# Reading an antibody–toxin interface, mutation by mutation

The target is a bacterial toxin of the RelE/ParE family, part of a type II toxin-antitoxin system, and the binder is an antibody Fv. Every structure and binding change here is a computer's prediction, not a laboratory observation.

Target sequence: MIKSFRDQETQKVFSRQRSRKLPPDIQQVAYRKLRMLSNAQTLADLRIPPANRLEKLAGDRAGQYSIRINDQWRICFEWHDGGAYKVEIVDYH

Starting design: VH: QVQLVQSGAEVKKPGASVKVSCKASGYTEEDYDIHWVRQAPGQGLEWMGETLSLYDQNTYNEKFKGKATMTRDTSTSTAYMELSSLRSEDTAVYYCTIMGFFDPESSYWGQGTLVTVSS VL: DIVMTQTPLSLSVTPGQPASISCRSSQSLYYSGTNDSLEWYLQKPGQSPKLLIYKTSNRASGVPDRFSGSGSGTGFTLKISRVEAEDVGVYYCFQSYHIPPTFGGGTKLEIK

The predicted pose of the binder on its target:
């Protein structure tokens, strides 16, 4: 279950509200990935489908994980207590 | 205006396969989900799965994994659903749809494709 | 899978009278302070389903204001304030928050 969001734009997309700040062509995919994240019971659930490319992040984002929206955009989050925290749609170009 | 046009009715024998097509026209964006919904005769609606046009990603209802294969050809704006190892229980009307998301006007449904499986 | 239970299974209504259809989910659809994934569809005889209500209470484009939706958590209601002959068909609730998305069993509305 998603327990918190890092920003309003990610929360808008999860609430099926259009974001004017995010590219329009990623928002439905982003919602599907957020739905997968919210339905995940364990972190390992997010390895399916393989296109998620679940990754433990390092550096400035140590302690976070990501799943891919596409080759450029990701959903980043912290995982603990069976939930996702500080969920954010991030441009990784 | 958006239209979803499905391929015509099919009659198949048990053990065969069938491929239903769904052509989207009037849609200028390529990043939209196509959902597939089944309705057996005299029964309710059942969600089968979804696929994206740009990312070739599918989510299947577990009930239909191994039975249904959903694909998409972005060059022709056409989605496909193939049903394998057909049984009489697979007799149903199959719909493709773009379900409403941000825009309250955006729920579009194909006309349905009847697949009949009989000896 | 989340079971969506609709009641009644059918109803017969005199034109001009109200109708009410209930939908109960086996698990809460309330998440992050919103009920964003509960929809109502109408399938008229011989037609494809059409969206009536999205996000629990928002009418789709072209849907008359005699249709209204309400609810949260596990209990949802579709109301028709004054039934008309064109409202005949089968009504389905649909949730898309839990995977897999699931429809209710349907409620057939007929004119008395």
């Amino acid at each position: 279950m998603i327990k918190s969001f890092r920003d309003q734009e990610t929360q808008k997309v999860f609430s099926r509200q259009r974001s004017r700040k995010l590219p329009p062509d990623i928002q439905q995919v982003a919602y599907r990935k957020l739905r997968m994240l919210s339905n995940a019971q364990t972190l390992a659930d997010l390895r399916i489908p393989p296109a998620n490319r679940l990754e433990k992040l390092a550096g400035d984002r140590a302690g976070q994980y990501s799943i891919r929206i596409n080759d450029q955009w990701r959903i980043c989050f912290e995982w603990h207590d069976g939930g996702a925290y500080k969920v954010e749609i991030v441009d990784y170009h | 205006q958006v239209q979803l046009v499905q391929s015509g009715a099919e009659v198949k024998k048990p053990g065969a396969s069938v491929k239903v097509s769904c052509k989207a026209s009037g849609y200028t964006e390529e990043d939209y989900d196509i959902h597939w919904v089944r309705q057996a005769p005299g029964q309710g609606l059942e969600w089968m799965g979804e696929t994206l046009s740009l990312y070739d990603q599918n989510t299947y209802n577990e009930k239909f994994k191994g039975k249904a294969t959903m694909t998409r050809d972005t060059s022709t704006s056409t989605a496909y659903m193939e049903l394998s190892s057909l049984r009489s229980e697979d007799t149903a009307v199959y719909y493709c749809t773009i379900m409403g998301f941000f825009d309250p006007e955006s729920s579009y449904w194909g006309q349905g494709t009847l697949v009949t499986v009989s000896s | 899978d989340i079971v969506m239970t609709q009641t009644p299974l059918s109803l017969s209504v005199t034109p001009g009278q109200p109708a009410s259809i209930s939908c109960r989910s086996s698990q809460s659809l309330y998440y992050s302070g919103t009920n964003d994934s509960l929809e109502w569809y109408l399938q008229k005889p011989g037609q494809s389903p059409k969206l009536l209500i999205y996000k629990t209470s928002n009418r789709a484009s072209g849907v008359p204001d005699r249709f209204s939706g309400s609810g949260s958590g596990t209990g949802f209601t579709l109301k028709i304030s004054r039934v008309e002959a064109e409202d005949v068909g089968v009504y389905y609730c649909f949730q898309s928050y839990h995977i897999p998305p699931t429809f209710g069993g349907g409620t057939k509305l007929e004119i008395k």

Antibody residues are numbered sequentially along each chain and prefixed H: for heavy or L: for light. Residues without a prefix belong to the target.

The starting design sits across two helical stretches of the toxin and the loop between them. That loop's Arg16 forms a salt bridge with L:Glu39 and lies against L:Lys55, H:Phe101 and H:Phe102. To one side, CDR-H2 meets Val29, Arg32, Arg35 and Asn70. To the other, CDR-L1 covers Phe14, while CDR-L3 reaches from Phe14 to Asn39.

Each variant is built on the best design so far, the incumbent, and compared with it.

## 1. L:Tyr31→Val

In CDR-L1, L:Tyr31 rests its ring against Phe14. Replacing it with valine is predicted to be very harmful, and the starting design stays.

The variant cannot be placed on the target with confidence, so it offers no contacts to read. A short, branched side chain may simply lack the reach this position needs.

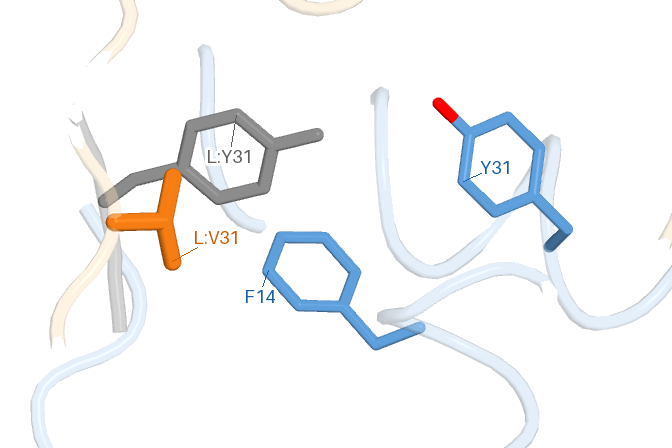
L:Tyr31→Val near the target's Phe14 and Tyr31, with the variant laid onto the earlier pose, the old side chain gray, the new one orange and target residues blue. These views use one predicted model apiece and draw its polar contacts as dashes; some don't hold up in repeat predictions, and the text doesn't count them.

## 2. H:Asp33→Leu

H:Asp33, in CDR-H1, only grazes Gln28 and Arg32. Leucine here is predicted to be harmless but no improvement, and is not kept.

The pose shifts, leaving the leucine just within reach of Arg16. H:Asp103 gains a backbone hydrogen bond with Arg16, while heavy-chain packing against Asp25, Val29 and Arg32 is reduced. The gains and losses may roughly cancel.

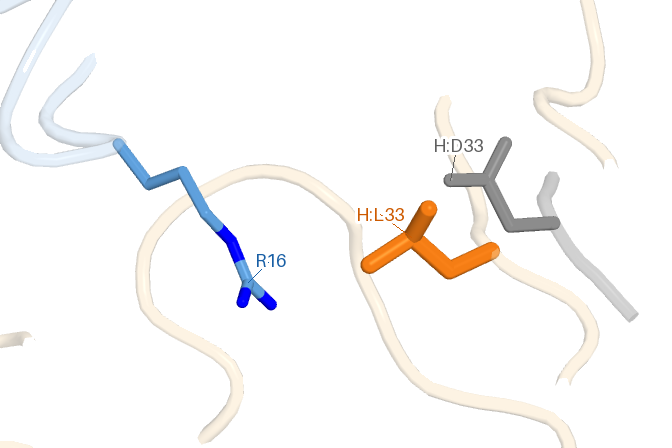
H:Asp33→Leu near Arg16, with the old binder laid onto the new pose.

## 3. L:Tyr31→Gln and L:His98→Tyr

This variant changes both L:Tyr31, which lies against Phe14, and L:His98, a CDR-L3 residue that brushes Asn39. Together the mutations are predicted to be helpful, and the variant becomes the incumbent.

L:Gln31 now touches Met1, L:Tyr98 remains marginal to Asn39, and H:Leu52 slips off Val29. Glutamine is longer and more flexible than valine, which could explain its reach to the target's N-terminus. Neither mutation is tested alone, however, so the credit belongs to the pair.

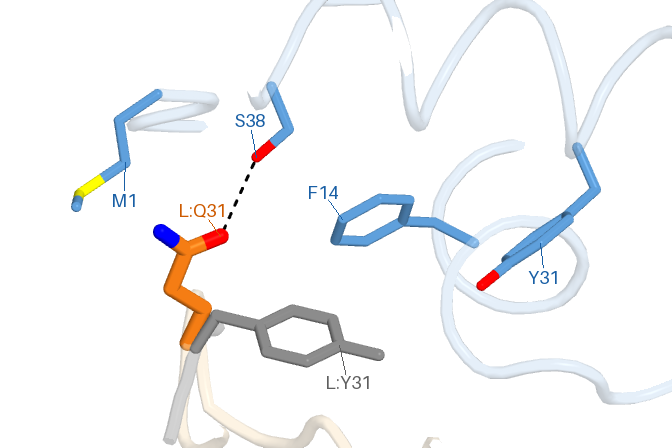
L:Tyr31→Gln with the target's Met1, Phe14, Tyr31 and Ser38.

## 4. L:Ser32→Gly

In the incumbent, L:Ser32 hydrogen-bonds to the backbone of Ile2. Removing its side chain is predicted to be helpful, so glycine is carried forward.

L:Gly32 lightly touches Ile2, Phe5, Gln11 and Phe14, and H:Leu52 regains Val29. Glycine takes little room and allows unusual backbone angles. An easier fit for CDR-L1 may be worth more than the serine's hydrogen bond.

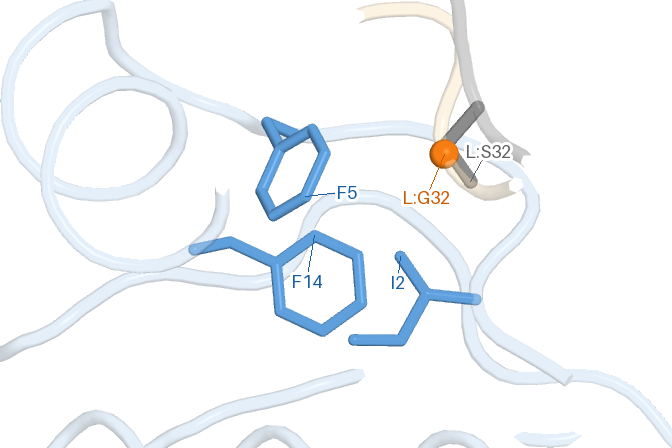
L:Ser32→Gly beside Ile2, Phe5 and Phe14.

## 5. L:Gly32→Arg

The same position, loosely surrounded by Ile2, Phe5, Gln11 and Phe14, now receives a long, charged side chain. The prediction is that this is harmful, and glycine stays.

L:Arg32 hydrogen-bonds to the backbone of Lys3, and L:Thr34 settles against Ser15. Serine and arginine both make a hydrogen bond here and both trail glycine, which suggests that space or flexibility matters more.

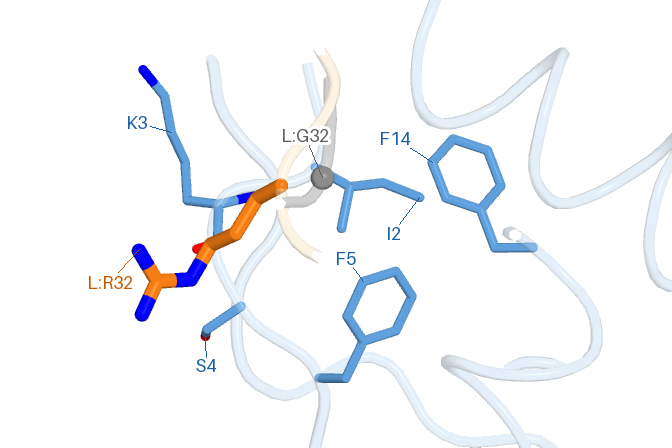
L:Gly32→Arg with Ile2, Lys3, Ser4, Phe5 and Phe14.

## 6. H:Asp103→Ala

H:Asp103 of CDR-H3 makes only glancing contact with Arg18. Trimming it to alanine is predicted to be harmful, so the aspartate remains.

The alanine has no stable target contact, and L:Ile99 loses Met36. Opposite charges attract even without touching closely, so the aspartate may be complementing this arginine-bearing loop from a distance.

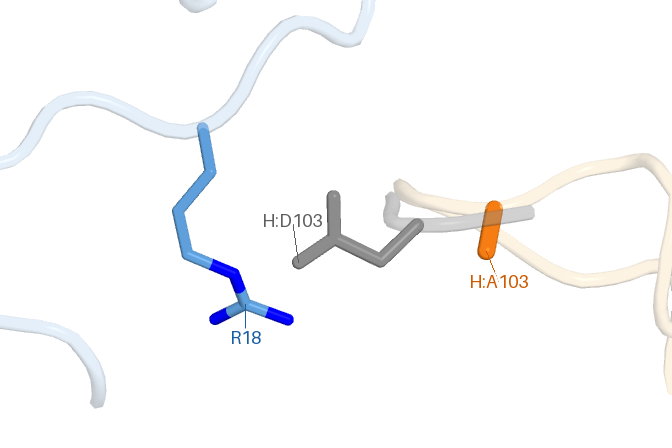
H:Asp103→Ala near Arg18.

## 7. H:Glu50→Thr

In CDR-H2, H:Glu50 lies along Arg32 and forms a salt bridge with Arg35. Threonine is predicted to be a harmful replacement and is dropped.

Shorter and uncharged, it keeps no lasting contact with the target. H:Leu52 also loses Val29, and H:Gln57 loses Lys33 and Ala51. New contacts from H:Asp56 to Arg32, a salt bridge, and from L:Asp36 to Ser15 apparently cannot make up for a well-placed glutamate.

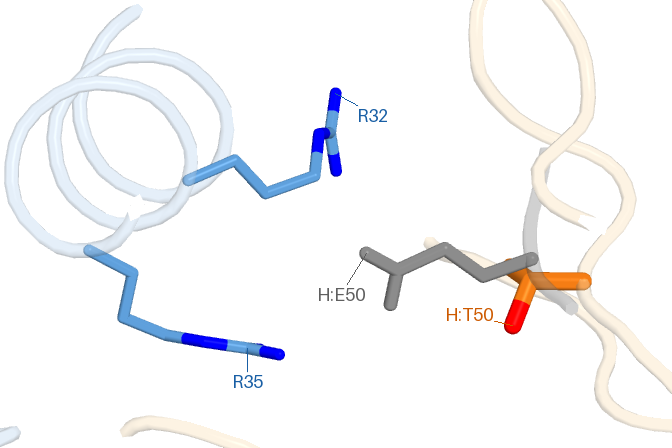
H:Glu50→Thr facing Arg32 and Arg35.

## 8. L:Tyr97→Leu

L:Tyr97, in CDR-L3, contacts Phe14 and Ser38, hydrogen-bonds to Ser38, and uses its backbone to bond with Asn39. The swap to leucine is predicted to be helpful and joins the incumbent.

Leucine gives up Ser38 but keeps Phe14 and the Asn39 bond. L:Gln31 gains Phe14 and a hydrogen bond to the Ile2 backbone, while the backbone of L:Gly32 bonds to Gln11. The smaller side chain plausibly lets CDR-L1 settle closer, outweighing lost contacts at Lys33 and Met36.

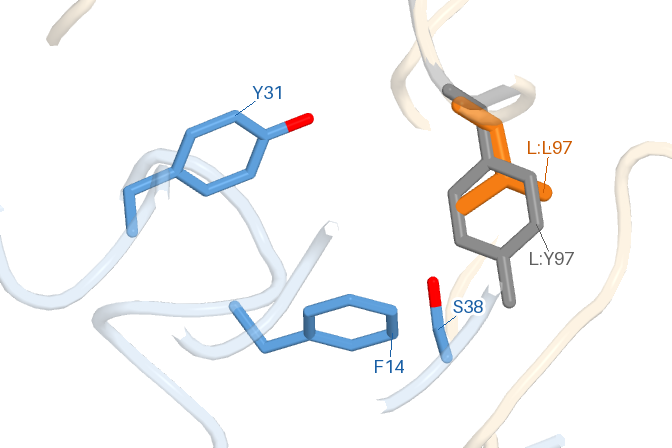
L:Tyr97→Leu with the target's Phe14, Tyr31 and Ser38.

## 9. H:Phe101→Pro

In CDR-H3, H:Phe101 presses against Arg16, Gln28 and the target's Tyr31, and its backbone hydrogen-bonds to Arg16. Proline is predicted to be helpful here, giving a new incumbent.

It keeps the hydrogen bond and the contacts with Gln28 and Tyr31. Packing against Arg16 goes, as does L:Asp36's contact with Ser15. The contacts alone do not explain the gain, but proline's rigid ring may hold the loop in a shape suited to binding.

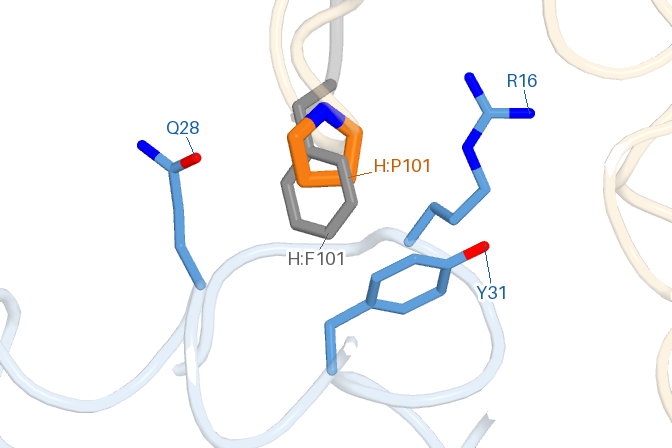
H:Phe101→Pro among the target's Arg16, Gln28 and Tyr31.

## 10. L:Thr34→Val

L:Thr34 of CDR-L1 hydrogen-bonds to Ser15, and valine has nearly the same shape without the hydroxyl. This exchange is predicted to be harmful, so threonine stays.

The valine nestles against Phe14 and Ser15, and L:Gly32 gains a backbone bond with Ile2. However, the Ser15 hydrogen bond is gone, along with a salt bridge from H:Glu50 to Arg32. Extra nonpolar contact seems a poor trade for these polar ones.

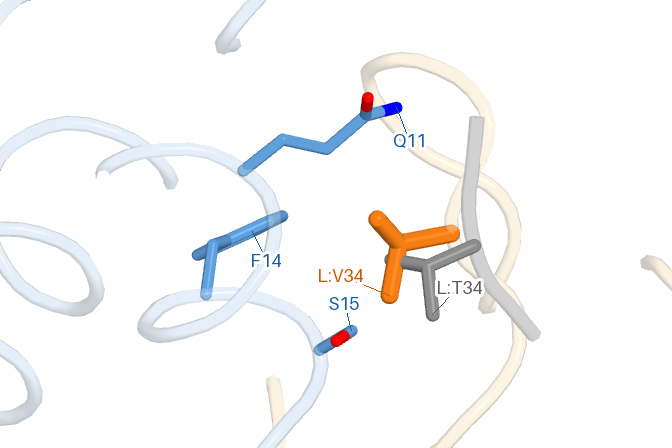
L:Thr34→Val beside Gln11, Phe14 and Ser15.

## 11. H:Gly100→Gln

H:Gly100, next to the CDR-H3 proline, skims Arg16. Giving it a glutamine side chain is predicted to be harmful, and the incumbent stands.

Yet H:Gln100 hydrogen-bonds to Gln28, H:Phe102 gains the target's Tyr31, and L:Gln31 bonds to Ser38. These additions do not explain the setback. Perhaps the loop needs glycine's backbone freedom.

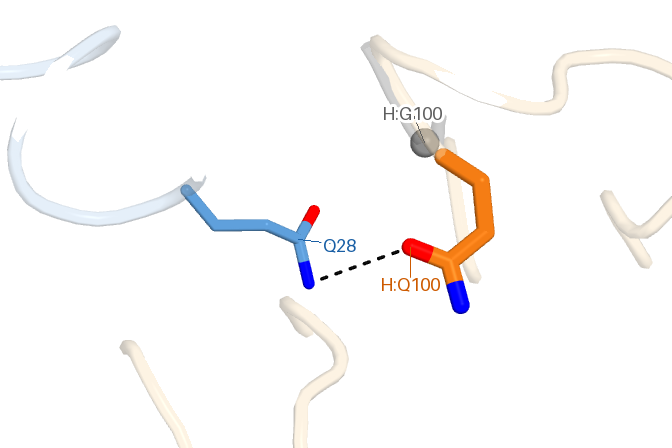
H:Gly100→Gln near Gln28.

## 12. L:Gly33→Leu

Back in CDR-L1, L:Gly33 has only faint contact with Gln11. Leucine is predicted to be harmless, with no clear benefit, so glycine is retained.

The new side chain finds nonpolar partners in Ile2 and Phe5, and L:Gln31 bonds to Ser38. Meanwhile L:Gly32 loses its hydrogen bond to Gln11, which may offset those gains.

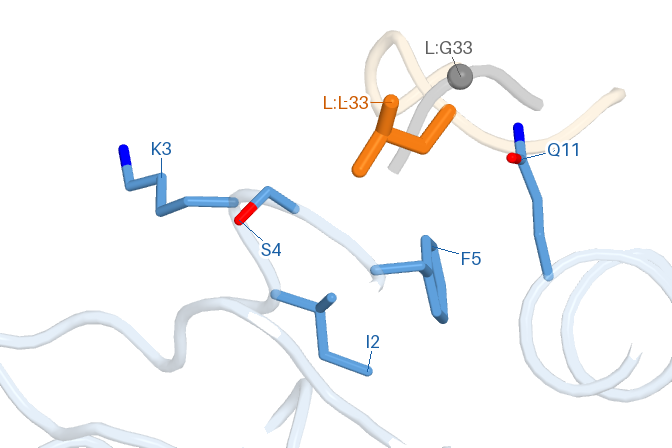
L:Gly33→Leu with Ile2, Lys3, Ser4, Phe5 and Gln11.

## 13. H:Glu29→Ser and L:Ile99→Asn

H:Glu29 in CDR-H1 has no regular target partner, while L:Ile99 in CDR-L3 leans on Asn39 and bonds to it through its backbone. Changing both is predicted to be harmful, and neither mutation is kept.

H:Ser29 also stays clear of the target. L:Asn99 preserves the Asn39 contacts and hydrogen-bonds to Arg35, as does the L:Ser96 backbone. Arg32, though, loses its contact with H:Asp33 and its salt bridge with H:Glu50. Those losses, or removing a negative charge near a basic surface, could be responsible, but the two mutations cannot be separated.

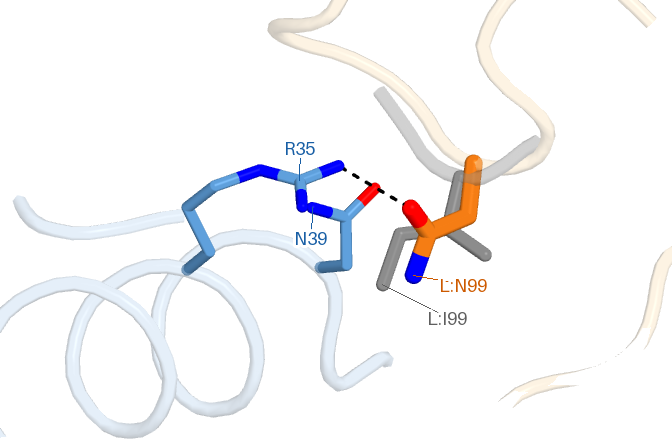
L:Ile99→Asn beside Arg35 and Asn39.

## 14. L:Glu39→Asp and L:Ile99→Pro

L:Glu39 forms a salt bridge with Arg16, and L:Ile99 holds Asn39 through packing and a backbone hydrogen bond. This combination is predicted to be very harmful, leaving the incumbent in place.

The shorter aspartate keeps the salt bridge. Proline still touches Asn39 but loses the hydrogen bond, consistent with its lack of a backbone NH. New hydrogen bonds to Phe14 and Arg35 appear elsewhere. The lost Asn39 bond is a plausible cause, though a strained salt bridge could contribute too.

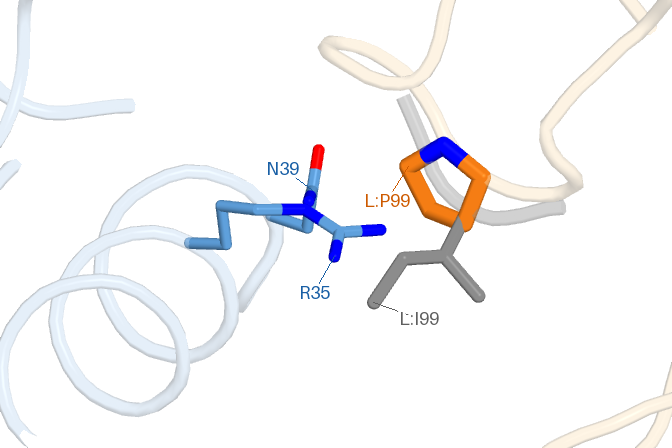
L:Ile99→Pro beside Arg35 and Asn39.

## 15. H:Tyr55→Ile and L:Tyr98→Thr

H:Tyr55 in CDR-H2 spans Val29 and Asn70, whereas L:Tyr98 merely brushes Asn39. Shrinking both is predicted to be very harmful, so the tyrosines stay.

H:Ile55 keeps Val29, now joined by H:Leu54, but no longer reaches Asn70. L:Thr98 grazes Arg35 and Asn39, and L:Gln31 bonds to Ser38. As in variant 14, L:Ile99 or its replacement no longer hydrogen-bonds to Asn39. That shared loss suggests an important bond, although either mutation could be at fault.

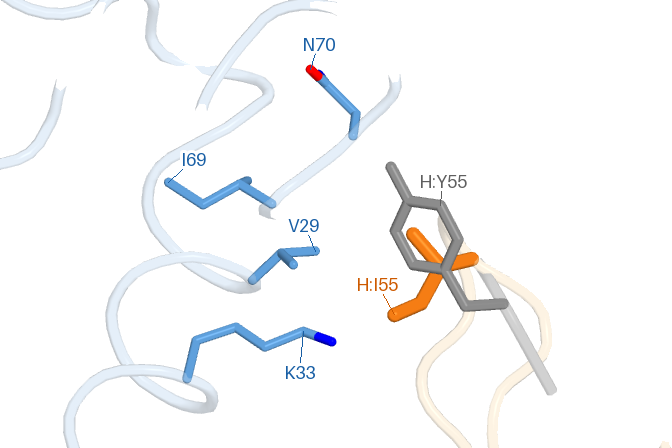
H:Tyr55→Ile with Val29, Lys33, Ile69 and Asn70.

## 16. H:Tyr55→His and L:Ser96→Tyr

H:Tyr55, lying against Val29 and Asn70, changes together with L:Ser96, a CDR-L3 residue on the fringe of Arg16, Arg35 and the target's Tyr31. The pair is predicted to be harmful and is set aside.

L:Tyr96 fits against Tyr31 and Arg35 and hydrogen-bonds to the latter, while L:Gln31 gains Ser15. But H:His55 has no steady hold on the target, and H:Glu50 loses its bridge to Arg32. The weakened CDR-H2 contacts may outweigh the light chain's gains, though neither mutation is isolated.

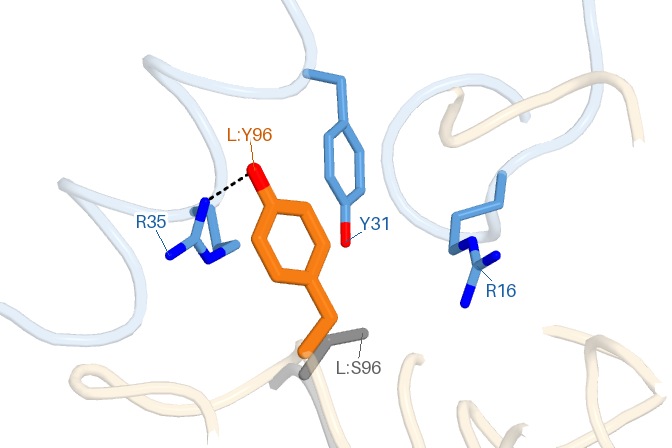
L:Ser96→Tyr with the target's Arg16, Tyr31 and Arg35.

## 17. L:Ser37→Phe

L:Ser37 in CDR-L1 makes only light contact with Arg16 and the target's Tyr31. Phenylalanine is predicted to be helpful, and this variant takes over as incumbent.

The ring lodges against Phe14 and Arg16. H:Leu52 picks up Val29 and the H:Gln57 backbone bonds to Arg32, while H:Asp33 loses Arg32 and H:Gln57 loses Pro49. An aromatic ring suits both another ring and arginine's flat, charged end, so it probably fills space that serine leaves unused.

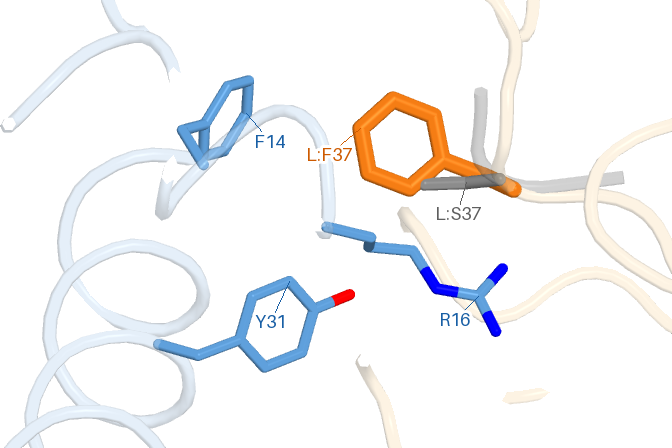
L:Ser37→Phe with the target's Phe14, Arg16 and Tyr31.

## 18. H:Pro101→Phe

H:Pro101 contacts Gln28 and the target's Tyr31, with a backbone hydrogen bond to Arg16. Restoring the original phenylalanine is predicted to be harmful, so proline stays.

H:Phe101 keeps the hydrogen bond and Tyr31 but misses Gln28. In variant 9 proline is preferred even when phenylalanine does touch Gln28, so loop shape is a more consistent explanation than that contact.

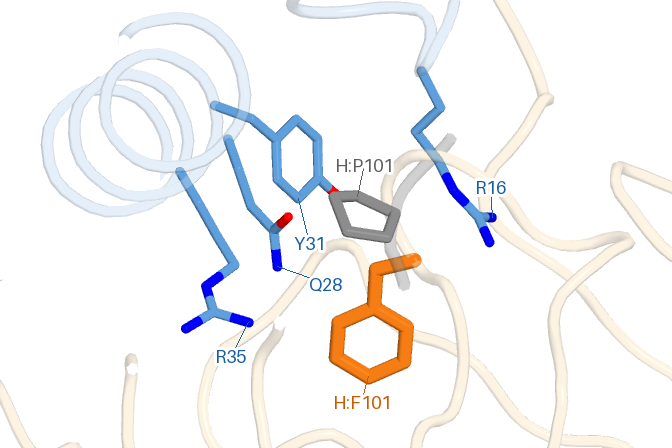
H:Pro101→Phe with the target's Arg16, Gln28, Tyr31 and Arg35.

## The best design

Variant 17 is the best overall, predicted to bind far better than the start and with a confidently modelled interface. It carries L:Tyr31→Gln, L:Ser32→Gly, L:Ser37→Phe, L:Tyr97→Leu, L:His98→Tyr and H:Phe101→Pro.

Final design: VH: QVQLVQSGAEVKKPGASVKVSCKASGYTEEDYDIHWVRQAPGQGLEWMGETLSLYDQNTYNEKFKGKATMTRDTSTSTAYMELSSLRSEDTAVYYCTIMGPFDPESSYWGQGTLVTVSS VL: DIVMTQTPLSLSVTPGQPASISCRSSQSLYQGGTNDFLEWYLQKPGQSPKLLIYKTSNRASGVPDRFSGSGSGTGFTLKISRVEAEDVGVYYCFQSLYIPPTFGGGTKLEIK

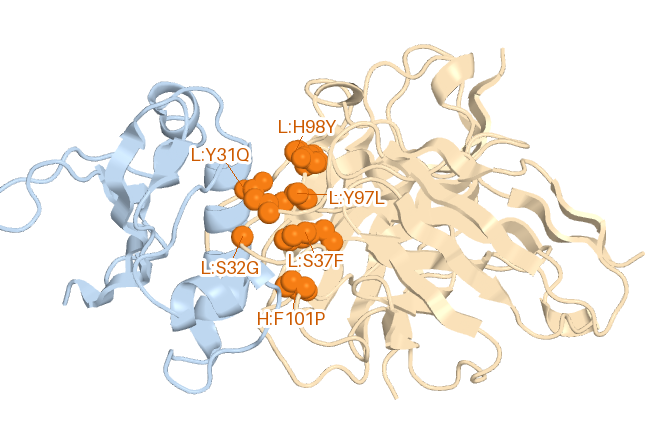
The whole final complex, with the target pale blue, the binder pale orange and side chains that differ from the start as orange spheres.

## What this target wants

The predictions favor surrounding Arg16 with complementary chemistry: a salt bridge from L:Glu39, aromatic contact from L:Phe37 and H:Phe102, and hydrogen bonds from L:Asp36, L:Lys55 and H:Pro101. In CDR-H3, they prefer glycine at H:100 followed by a rigid proline.

Around Phe14 and the N-terminus, they favor a close fit, with glycine at L:32, a hydroxyl at L:34 and leucine over tyrosine at L:97. L:Gln31 reaches Met1, Ile2 and Phe14, though its benefit is only tested alongside L:Tyr98.

Elsewhere, they favor acidic side chains at H:50 and H:103, facing Arg35 and Arg18. Paired mutations also suggest, less firmly, keeping H:Tyr55 across Val29 and Asn70 and preserving the backbone bond from L:Ile99 to Asn39.

The predictions argue against removing those acids, putting valine at L:31, or enlarging L:Gly32 or H:Gly100 for the sake of a hydrogen bond. On this surface, an added contact seems to pay only when the surrounding loops still fit.